The target is a DNA-binding protein from Actinomycetes.

Target sequence: MTTTVIARKWHTTAEVAQMLGYGLSKTKMLVLTGEIRSIKDGRNRRILPRWVDEYVERLAREAEEQWSA

Starting nanobody, numbered sequentially along the chain: DVQLVESGGGLVQAGGSLRLSCAASGFTFSNYNMYWGRQAPGKGREWVSGISYDSDMTAYASSVKGRFTISRDNAKNTLYLQMNNLKPEDTALYYCAKNGRSGVDRYTGFGGIYWGQGTQVTVSS

Co-folded model of the target and the binder:
Amino acid sequence: MTTTVIARKWHTTAEVAQMLGYGLSKTKMLVLTGEIRSIKDGRNRRILPRWVDEYVERLAREAEEQWSA
Amino acid sequence: DVQLVESGGGLVQAGGSLRLSCAASGFTFSNYNMYWGRQAPGKGREWVSGISYDSDMTAYASSVKGRFTISRDNAKNTLYLQMNNLKPEDTALYYCAKNGRSGVDRYTGFGGIYWGQGTQVTVSS
């Protein structure tokens, strides 16, 4: 039987916390407020990698706007 | 018109307990994620806790986890914060907050935040 490496399409809230270097509770708050986009699938929250990127890019853009002020 | 009216604040000795309530009107309460925030004198506003529309997900600031419990009663359109083992650093104006975007939407994004007027909690030594 051959083991195949499967690229995960969705991340959990806990995985996103690890990706950002945040605590789980902070990441849950970002998901609950919608600052990080998600899909609710029953009790599960599913997050695309690009939605994490959107959050990071928004923070970077806001910092750059502060430099222009 | 959206209204969020907080109550239950007051003066309490360290180690004591308070239960905050937020009466909500002007929207379908059971469809929205809800939050508690607070602002201490001389500090910025910070999130304290959040709860999903159906209560299946809750979040807490690390400084209050294990001491505070968020809950909601969708039949009464009311959000609660049970605060136990209160400390002087919990002294703040506590705000109820509502997401501007419905929590029942399949795809969730940021919709802005509606804040109540706040209820004062003061914890003495």
């Amino acid at each position: 039987m051959t083991t195949t490496v499967i690229a995960r399409k969705w991340h959990t809230t806990a995985e996103v916390a690890q990706m950002l270097g945040y605590g789980l509770s902070k990441t849950k708050m970002l998901v609950l407020t919608g600052e990080i986009r998600s899909i609710k699938d029953g009790r599960n929250r599913r997050i695309l990698p690009r939605w994490v990127d959107e959050y990071v890019e928004r923070l970077a853009r806001e910092a750059e706007e502060q430099w222009s002020a | 018109d959206v209204q969020l009216v907080e109550s239950g604040g007051g003066l309490v000795q360290a180690g004591g307990s308070l239960r905050l309530s937020c009466a909500a009107s002007g929207f379908t309460f059971s469809n929205y994620n809800m939050y508690w925030g607070r602002q201490a004198p001389g500090k910025g506003r910070e999130w304290v806790s959040g709860i999903s529309y159906d209560s299946d997900m809750t979040a807490y600031a690390s400084s209050v986890k294990g001491r505070f419990t968020i809950s909601r009663d969708n039949a009464k359109n009311t959000l609660y914060l049970q605060m136990n083992n209160l400390k002087p650093e919990d002294t703040a104006l506590y705000y109820c907050a509502k997401n501007g975007r419905s929590g029942v939407d399949r795809y969730t994004g940021f919709g802005g935040i509606y804040w109540g007027q706040g209820t004062q909690v003061t914890v003495s030594s």

All structures and effects described here were computed, and none was measured by experiment.

Round 1 made I51V in CDR2, where Ile51 only grazed target Leu32. The predicted effect on binding was neutral, and the starting design remained the reference, the best design so far on which each round was built. Val51 was just as marginal a contact, which probably explains why losing a methyl group mattered little.

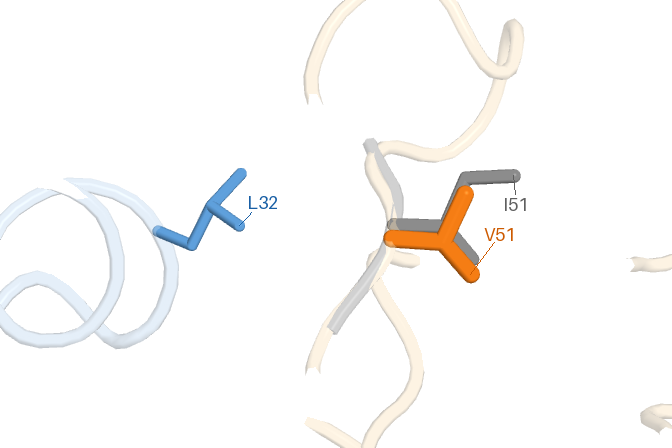
I51V beside target Leu32, with the old side chain in gray, the new one in orange and the target in blue. Throughout, dashed lines are the polar contacts of just the one model drawn; some don't hold up in repeat predictions, and the text doesn't count them.

Round 2 tried R106Y in CDR3. Arg106 lay against target Ile39 and shared a backbone hydrogen bond with target Lys40. When the mutation was modeled, the complex was essentially unaffected, and the reference stood. Tyr106 kept both contacts, suggesting that they did not depend on a positive charge.

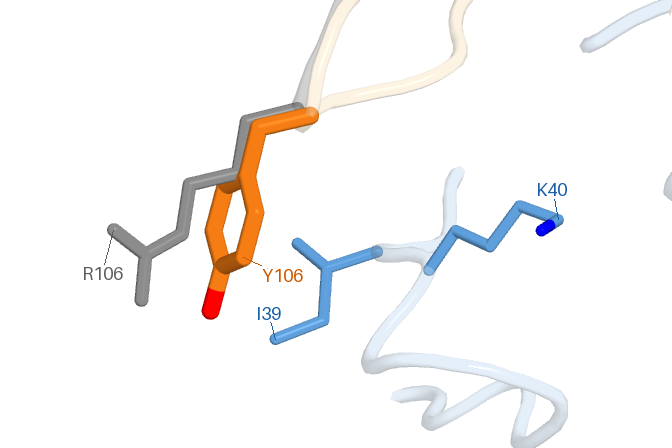
R106Y with target Ile39 and Lys40.

Round 3 combined M57L, N99L and T108N. Met57 rested on target Lys28 and Leu32, Asn99 hydrogen-bonded to the backbone of target Thr33, and Thr108 paired backbones with target Ser38. In predicted binding, the combination was far inferior to the reference and was dropped. The binder could not be placed reliably on the target, so no contacts were available to explain the loss.

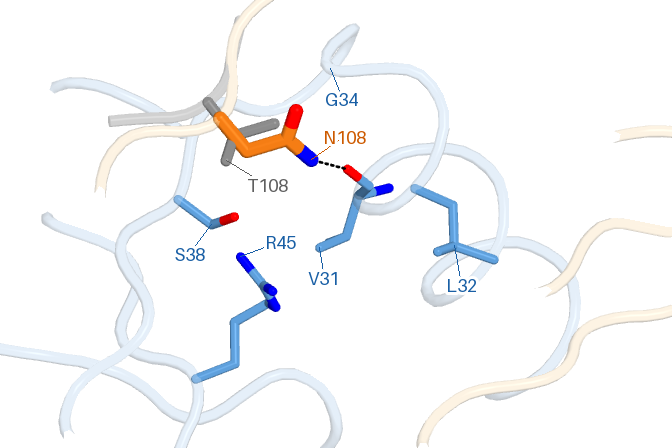
T108N among target Val31, Leu32, Gly34, Ser38 and Arg45.

Round 4 tested N99W, replacing the CDR3 asparagine bonded to the backbone of target Thr33. The computed effect on binding was negative, and Asn99 stayed. Trp99 preserved the hydrogen bond and added packing against Thr33, so the contacts did not explain the result. The large indole may have been hard to accommodate.

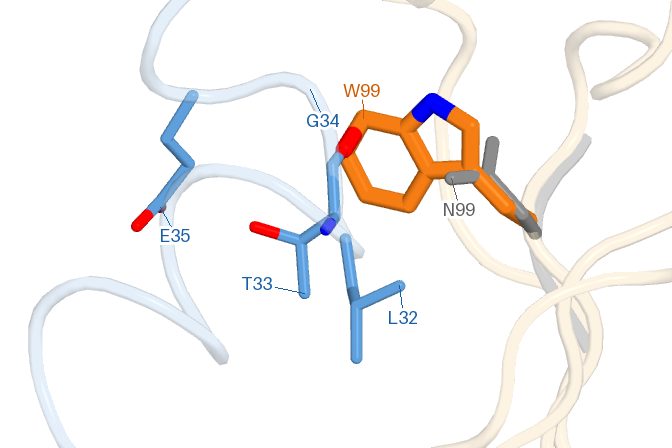
N99W beside the target stretch from Leu32 to Glu35.

Round 5 introduced M57F in CDR2, where methionine lay against target Lys28 and Leu32. The modeled complex was destabilized, and the mutation was discarded. Phe57 touched the same two residues and contacts appeared elsewhere, but binder Tyr35 lost its packing against target Met29. A rigid ring may have shifted the fit where a flexible chain could adapt.

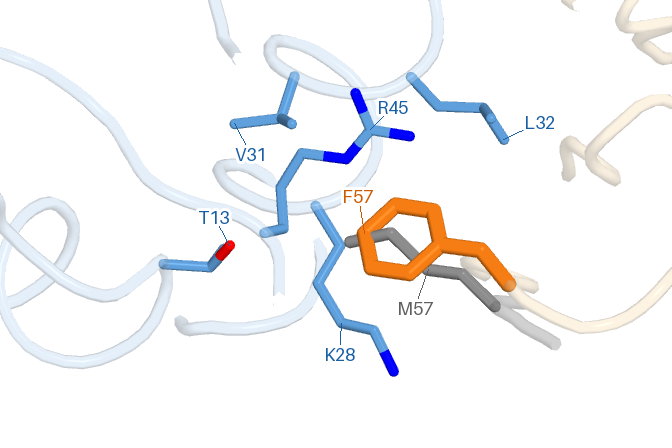
M57F with target Lys28, Val31, Leu32 and Arg45.

Round 6 made Y35L in CDR1. Tyr35 touched target Met29, Leu32 and Thr33 and hydrogen-bonded to the Leu32 backbone. The mutation was predicted to make a superior binder, which became the reference. Leu35 kept Met29 and Thr33 but gave up the hydrogen bond, while binder Asn33 settled against Leu32. A smaller hydrophobic side chain may have let CDR1 sit more comfortably on this target helix.

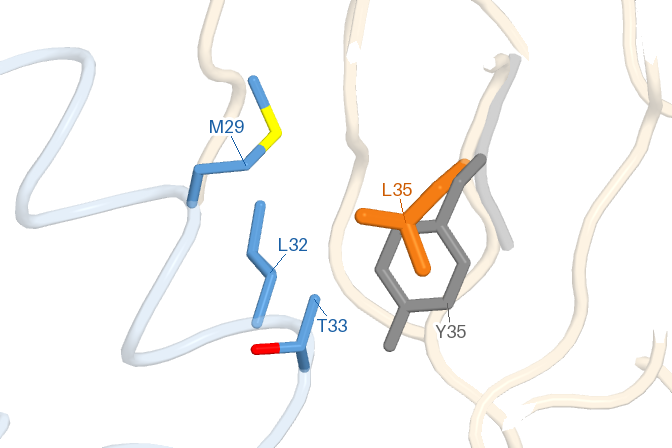
Y35L facing target Met29, Leu32 and Thr33.

Round 7 combined Y53W, N99L and F110I. Tyr53 skimmed target Lys40, and Asn99 touched target Thr33 and bonded to its backbone and that of Leu32. Phe110 covered target Gly34 and Glu35, with a backbone hydrogen bond to Gly34. The predicted effect on binding was negative, and none was kept. Trp53 and Ile110 made no lasting contact, and Leu99 retained only the packing against Thr33. Lost hydrogen bonds around the end of the target helix were a plausible cause, though no single mutation could be blamed.

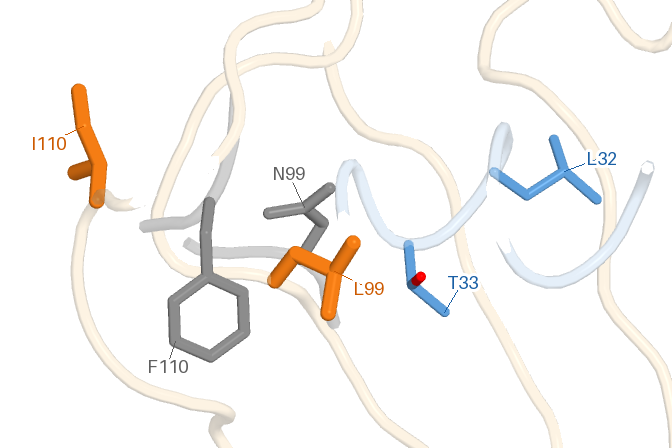
F110I and N99L near target Leu32 and Thr33, with the old binder overlaid on the new pose.

Round 8 brought together N33D, S52R and R106H. Asn33 touched target Leu32 and bonded to its backbone, Ser52 brushed the same leucine, and Arg106 paired backbones with target Lys40. In modeling, the complex was greatly destabilized, and the reference was retained. No dependable binding arrangement emerged. Placing two charges near a hydrophobic leucine could have been costly, but this remained conjecture.

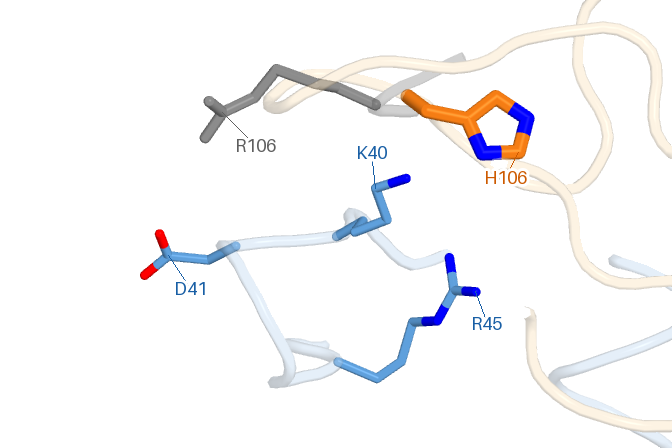
R106H with target Lys40, Asp41 and Arg45.

Round 9 joined the reversion L35Y to T108Q and F110R. Leu35 touched target Met29 and Thr33, Thr108 hydrogen-bonded to target Ser38, and Phe110 lay over target Gly34 and Glu35. In predicted binding, this design was superior and became the reference. Tyr35 recovered its original contacts, and Gln108 and Arg110 kept the backbone bonds to Ser38 and Gly34. Arg110 also formed a salt bridge with Glu35 and lay against target Arg58. The new charge pair may have outweighed repulsion between the arginines, although this round did not separate the three mutations.

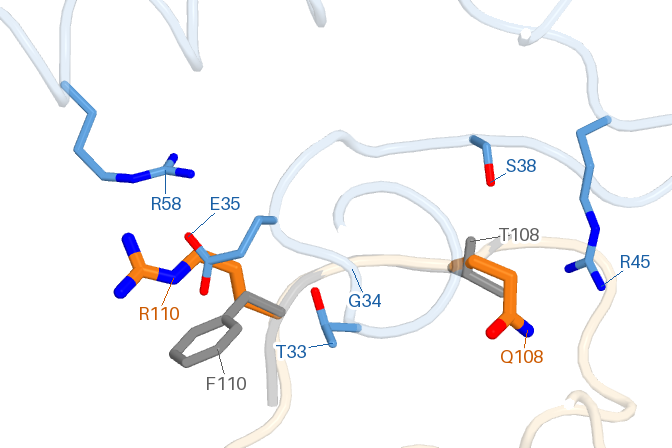
F110R and T108Q with target Gly34, Glu35, Ser38, Arg45 and Arg58.

Round 10 made G100L, G109R and I113F in CDR3. Gly100 and Ile113 had no persistent target contact, and Gly109 only brushed target Thr33, Gly34 and Arg37. The computed effect on binding was positive, and all three entered the reference. Phe113 reached Thr33 and binder Tyr107 gained packing against target Trp51, while Leu100 made no stable contact and Arg109 sat near the like-charged Arg37. Binder Asn33 and Asn99 lost hydrogen bonds to the target backbone. Added aromatic packing, or a loop stiffened by replacing two glycines, may have more than compensated.

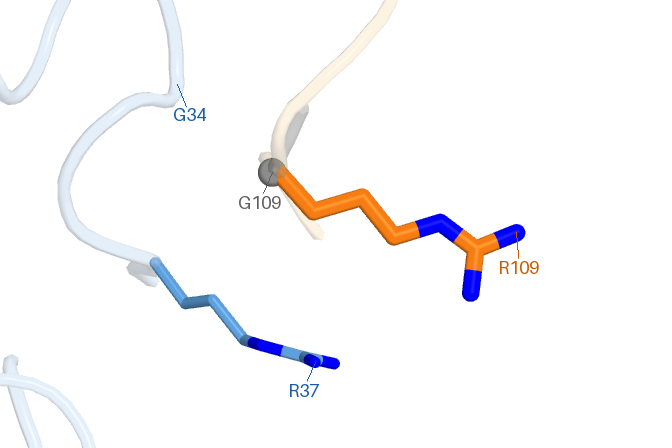
G109R near target Gly34 and Arg37.

Round 11 tested the reversion Q108T alone, at the residue that paired backbones with target Ser38. When it was modeled, the complex was destabilized, so Gln108 stayed. Thr108 kept that pairing and added a hydrogen bond to target Arg45, but Arg45 lost its salt bridge with binder Asp56 and its packing with binder Met57. Threonine seemingly drew the arginine away from more useful partners in CDR2.

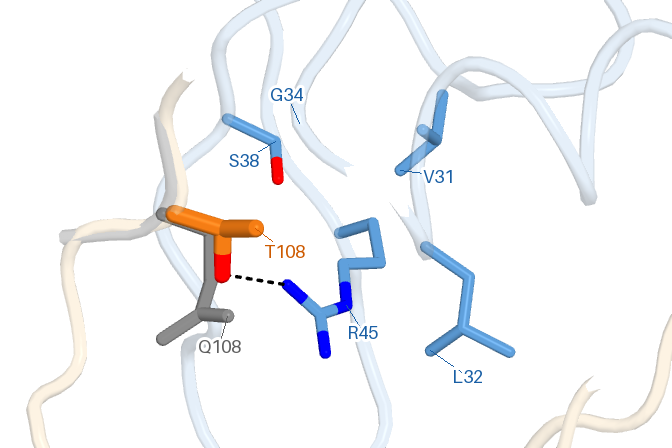
Q108T with target Leu32, Gly34, Ser38 and Arg45.

Round 12 combined R106Y, Q108L and R110I. The old residues made backbone hydrogen bonds with target Lys40, Ser38 and Gly34, respectively, and Arg110 also paired with target Glu35. The result was predicted to be a far inferior binder and was set aside. The backbone pairings survived, but the Glu35 salt bridge vanished, as did the hold of binder Asp56 and Met57 on target Arg45. New hydrophobic contacts with target Ile39 and Leu32 apparently could not replace those interactions.

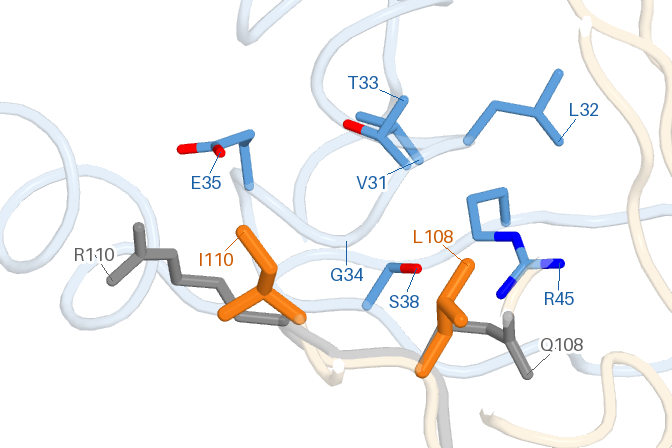
R110I and Q108L with target Leu32, Gly34, Glu35, Ser38 and Arg45.

Round 13 tried M57L alone, with Met57 now lying against target Lys28, Leu32 and Arg45. The expected effect on binding was neutral, and the reference kept methionine. Leu57 reached the same residues, suggesting that an aliphatic chain of similar size sufficed where phenylalanine had fared worse.

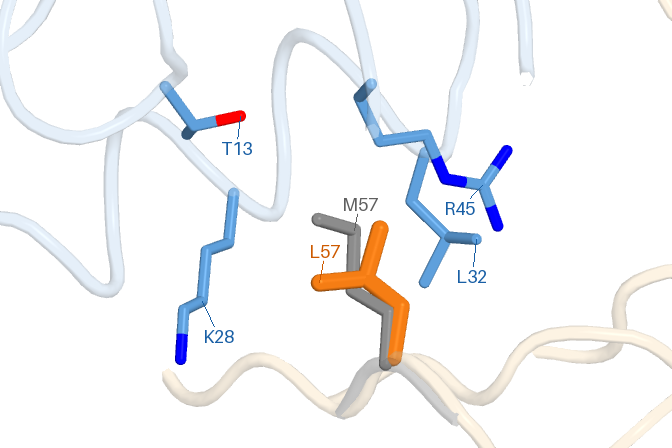
M57L among target Thr13, Lys28, Leu32 and Arg45.

Round 14 applied the reversions Q108T, R109G and R110F. Gln108 bonded to target Ser38, Arg109 sat near target Arg37, and Arg110 engaged target Gly34, Glu35 and Arg58. The modeled complex was destabilized, leaving the reference unchanged. The like-charge pairs were gone, but Phe110 held only the Gly34 backbone bond, and Thr108 again bonded to target Arg45 as binder Asp56 lost it. The missing salt bridges probably cost more than the relief of repulsion returned.

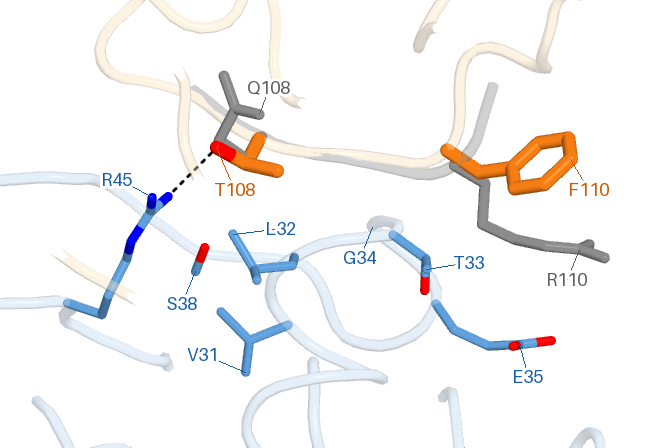
Q108T and R110F with target Gly34, Glu35, Ser38 and Arg45.

Round 15 made D105G, R110F and F113I. Asp105 had no consistent target contact, Arg110 formed its salt bridge with target Glu35, and Phe113 touched target Thr33. In computed binding, the set was inferior to the reference and was not adopted. Gly105 just grazed target Lys40, Phe110 covered target Gly34 and Glu35 without a charge pair, and Ile113 fell out of contact. Either reversion could have contributed, and glycine may have loosened the loop.

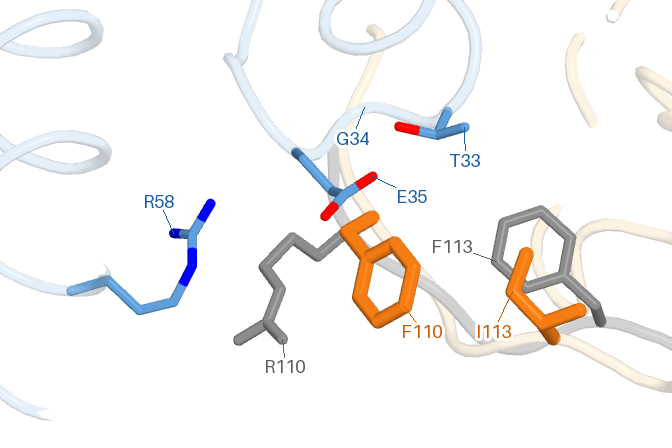
R110F and F113I with target Thr33, Gly34, Glu35 and Arg58.

Round 16 combined Y53R, A59L and R109L. Tyr53 rested on target Lys40, Ala59 fitted against target Lys28 and Met29, and Arg109 neighbored target Arg37. The predicted effect on binding was strongly negative, and the set was rejected. Modeling gave no trustworthy placement of the binder, so repulsion from Lys40 and crowding at the helix were only possible explanations.

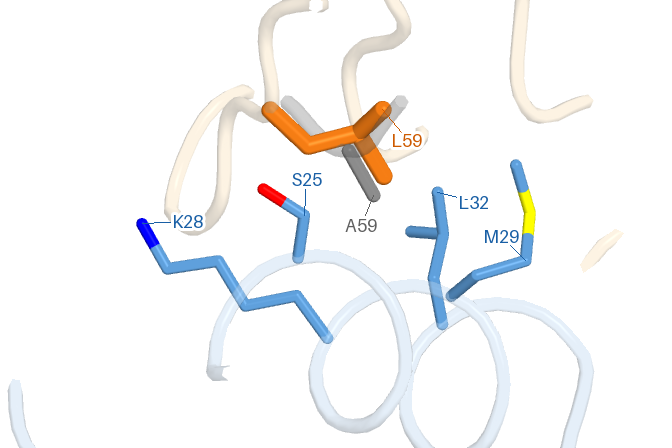
A59L facing target Ser25, Lys28, Met29 and Leu32.

Round 17 tested A59I, at the CDR2 alanine touching target Lys28 and Met29. When it was modeled, the complex was destabilized, and Ala59 stayed. Ile59 additionally reached target Ser25 and Leu32, but binder Tyr60 lost its backbone hydrogen bond to Ser25, and binder Asp56 lost its salt bridge with target Arg45. The branched side chain may have wedged the surfaces apart.

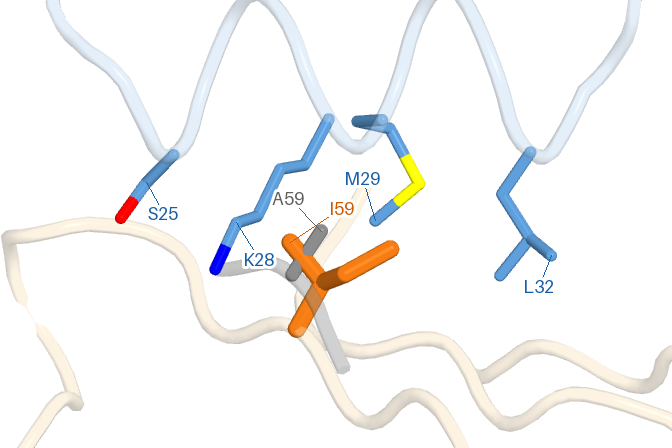
A59I facing target Ser25, Lys28, Met29 and Leu32.

Round 18 introduced N33L, Y35I and M57E. All three old residues touched target Leu32, with Tyr35 also on target Thr33 and Met57 on target Lys28 and Arg45. This binder was predicted to be far inferior to the reference and was discarded. Leu33 touched Leu32 and Thr33, while Ile35 scarcely reached the helix. Glu57 formed salt bridges with target Lys40 and Arg45, but binder Tyr53 and Asp54 lost Lys40. The new charge pairs may have partly displaced existing contacts while packing at position 35 weakened.

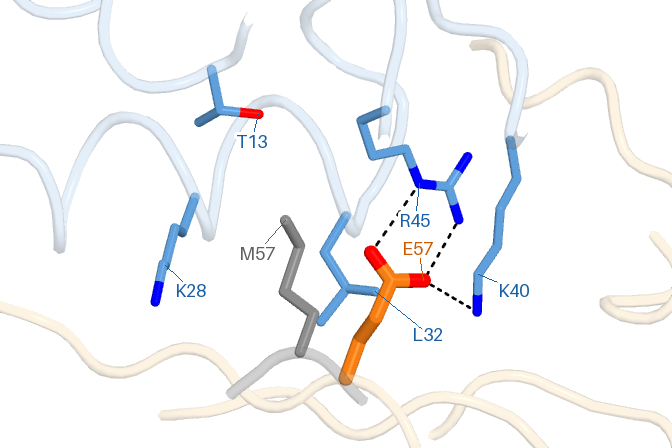
M57E with target Lys28, Leu32, Lys40 and Arg45.

Round 19 made N33F in CDR1, where Asn33 lay against target Leu32. The computed effect on binding was negative, and Asn33 was retained. Phe33 still touched only Leu32, while binder Tyr53 lost target Lys40 and binder Asp56 and Met57 lost target Arg45. The ring probably disturbed the neighboring CDR2.

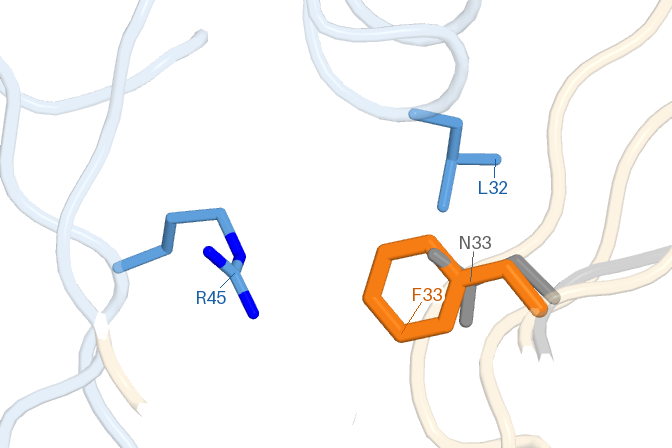
N33F with target Leu32 and Arg45.

The best design overall came from round 10. It carried G100L, T108Q, G109R, F110R and I113F, all in CDR3, and was predicted to bind far better than the starting nanobody.

Final sequence: DVQLVESGGGLVQAGGSLRLSCAASGFTFSNYNMYWGRQAPGKGREWVSGISYDSDMTAYASSVKGRFTISRDNAKNTLYLQMNNLKPEDTALYYCAKNLRSGVDRYQRRGGFYWGQGTQVTVSS

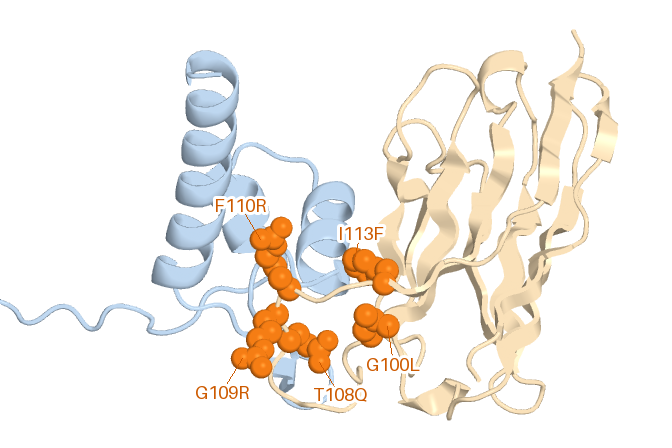
The final complex, with the target in pale blue, the binder in pale orange and the side chains that differ from the start as orange spheres.

The predictions favored a binder that covered the target helix from Ser25 to Thr33 without crowding it. Binder Trp47 and Phe113 supplied aromatic packing, while the small Asn33 and Ala59 did better than bulkier replacements. Position 57 accepted methionine or leucine. At position 35, leucine beat tyrosine in the only isolated comparison, but it was never tested with the final CDR3.

Beyond the helix, the predictions favored backbone pairing supported by complementary charge. Binder positions 106, 108 and 110 bonded to target Lys40, Ser38 and Gly34, while binder Asp54 and Asp56 held Lys40, with Asp56 also reaching target Arg45. Glutamine was preferred to threonine at 108. Arginine at 110, opposite target Glu35, was consistently associated with better predicted binding, although it was never changed alone. The models argued against aromatic rings at 33 and 57, tryptophan at 99, extra bulk at 59, and new contacts gained at the expense of the salt bridges to target Glu35, Lys40 and Arg45.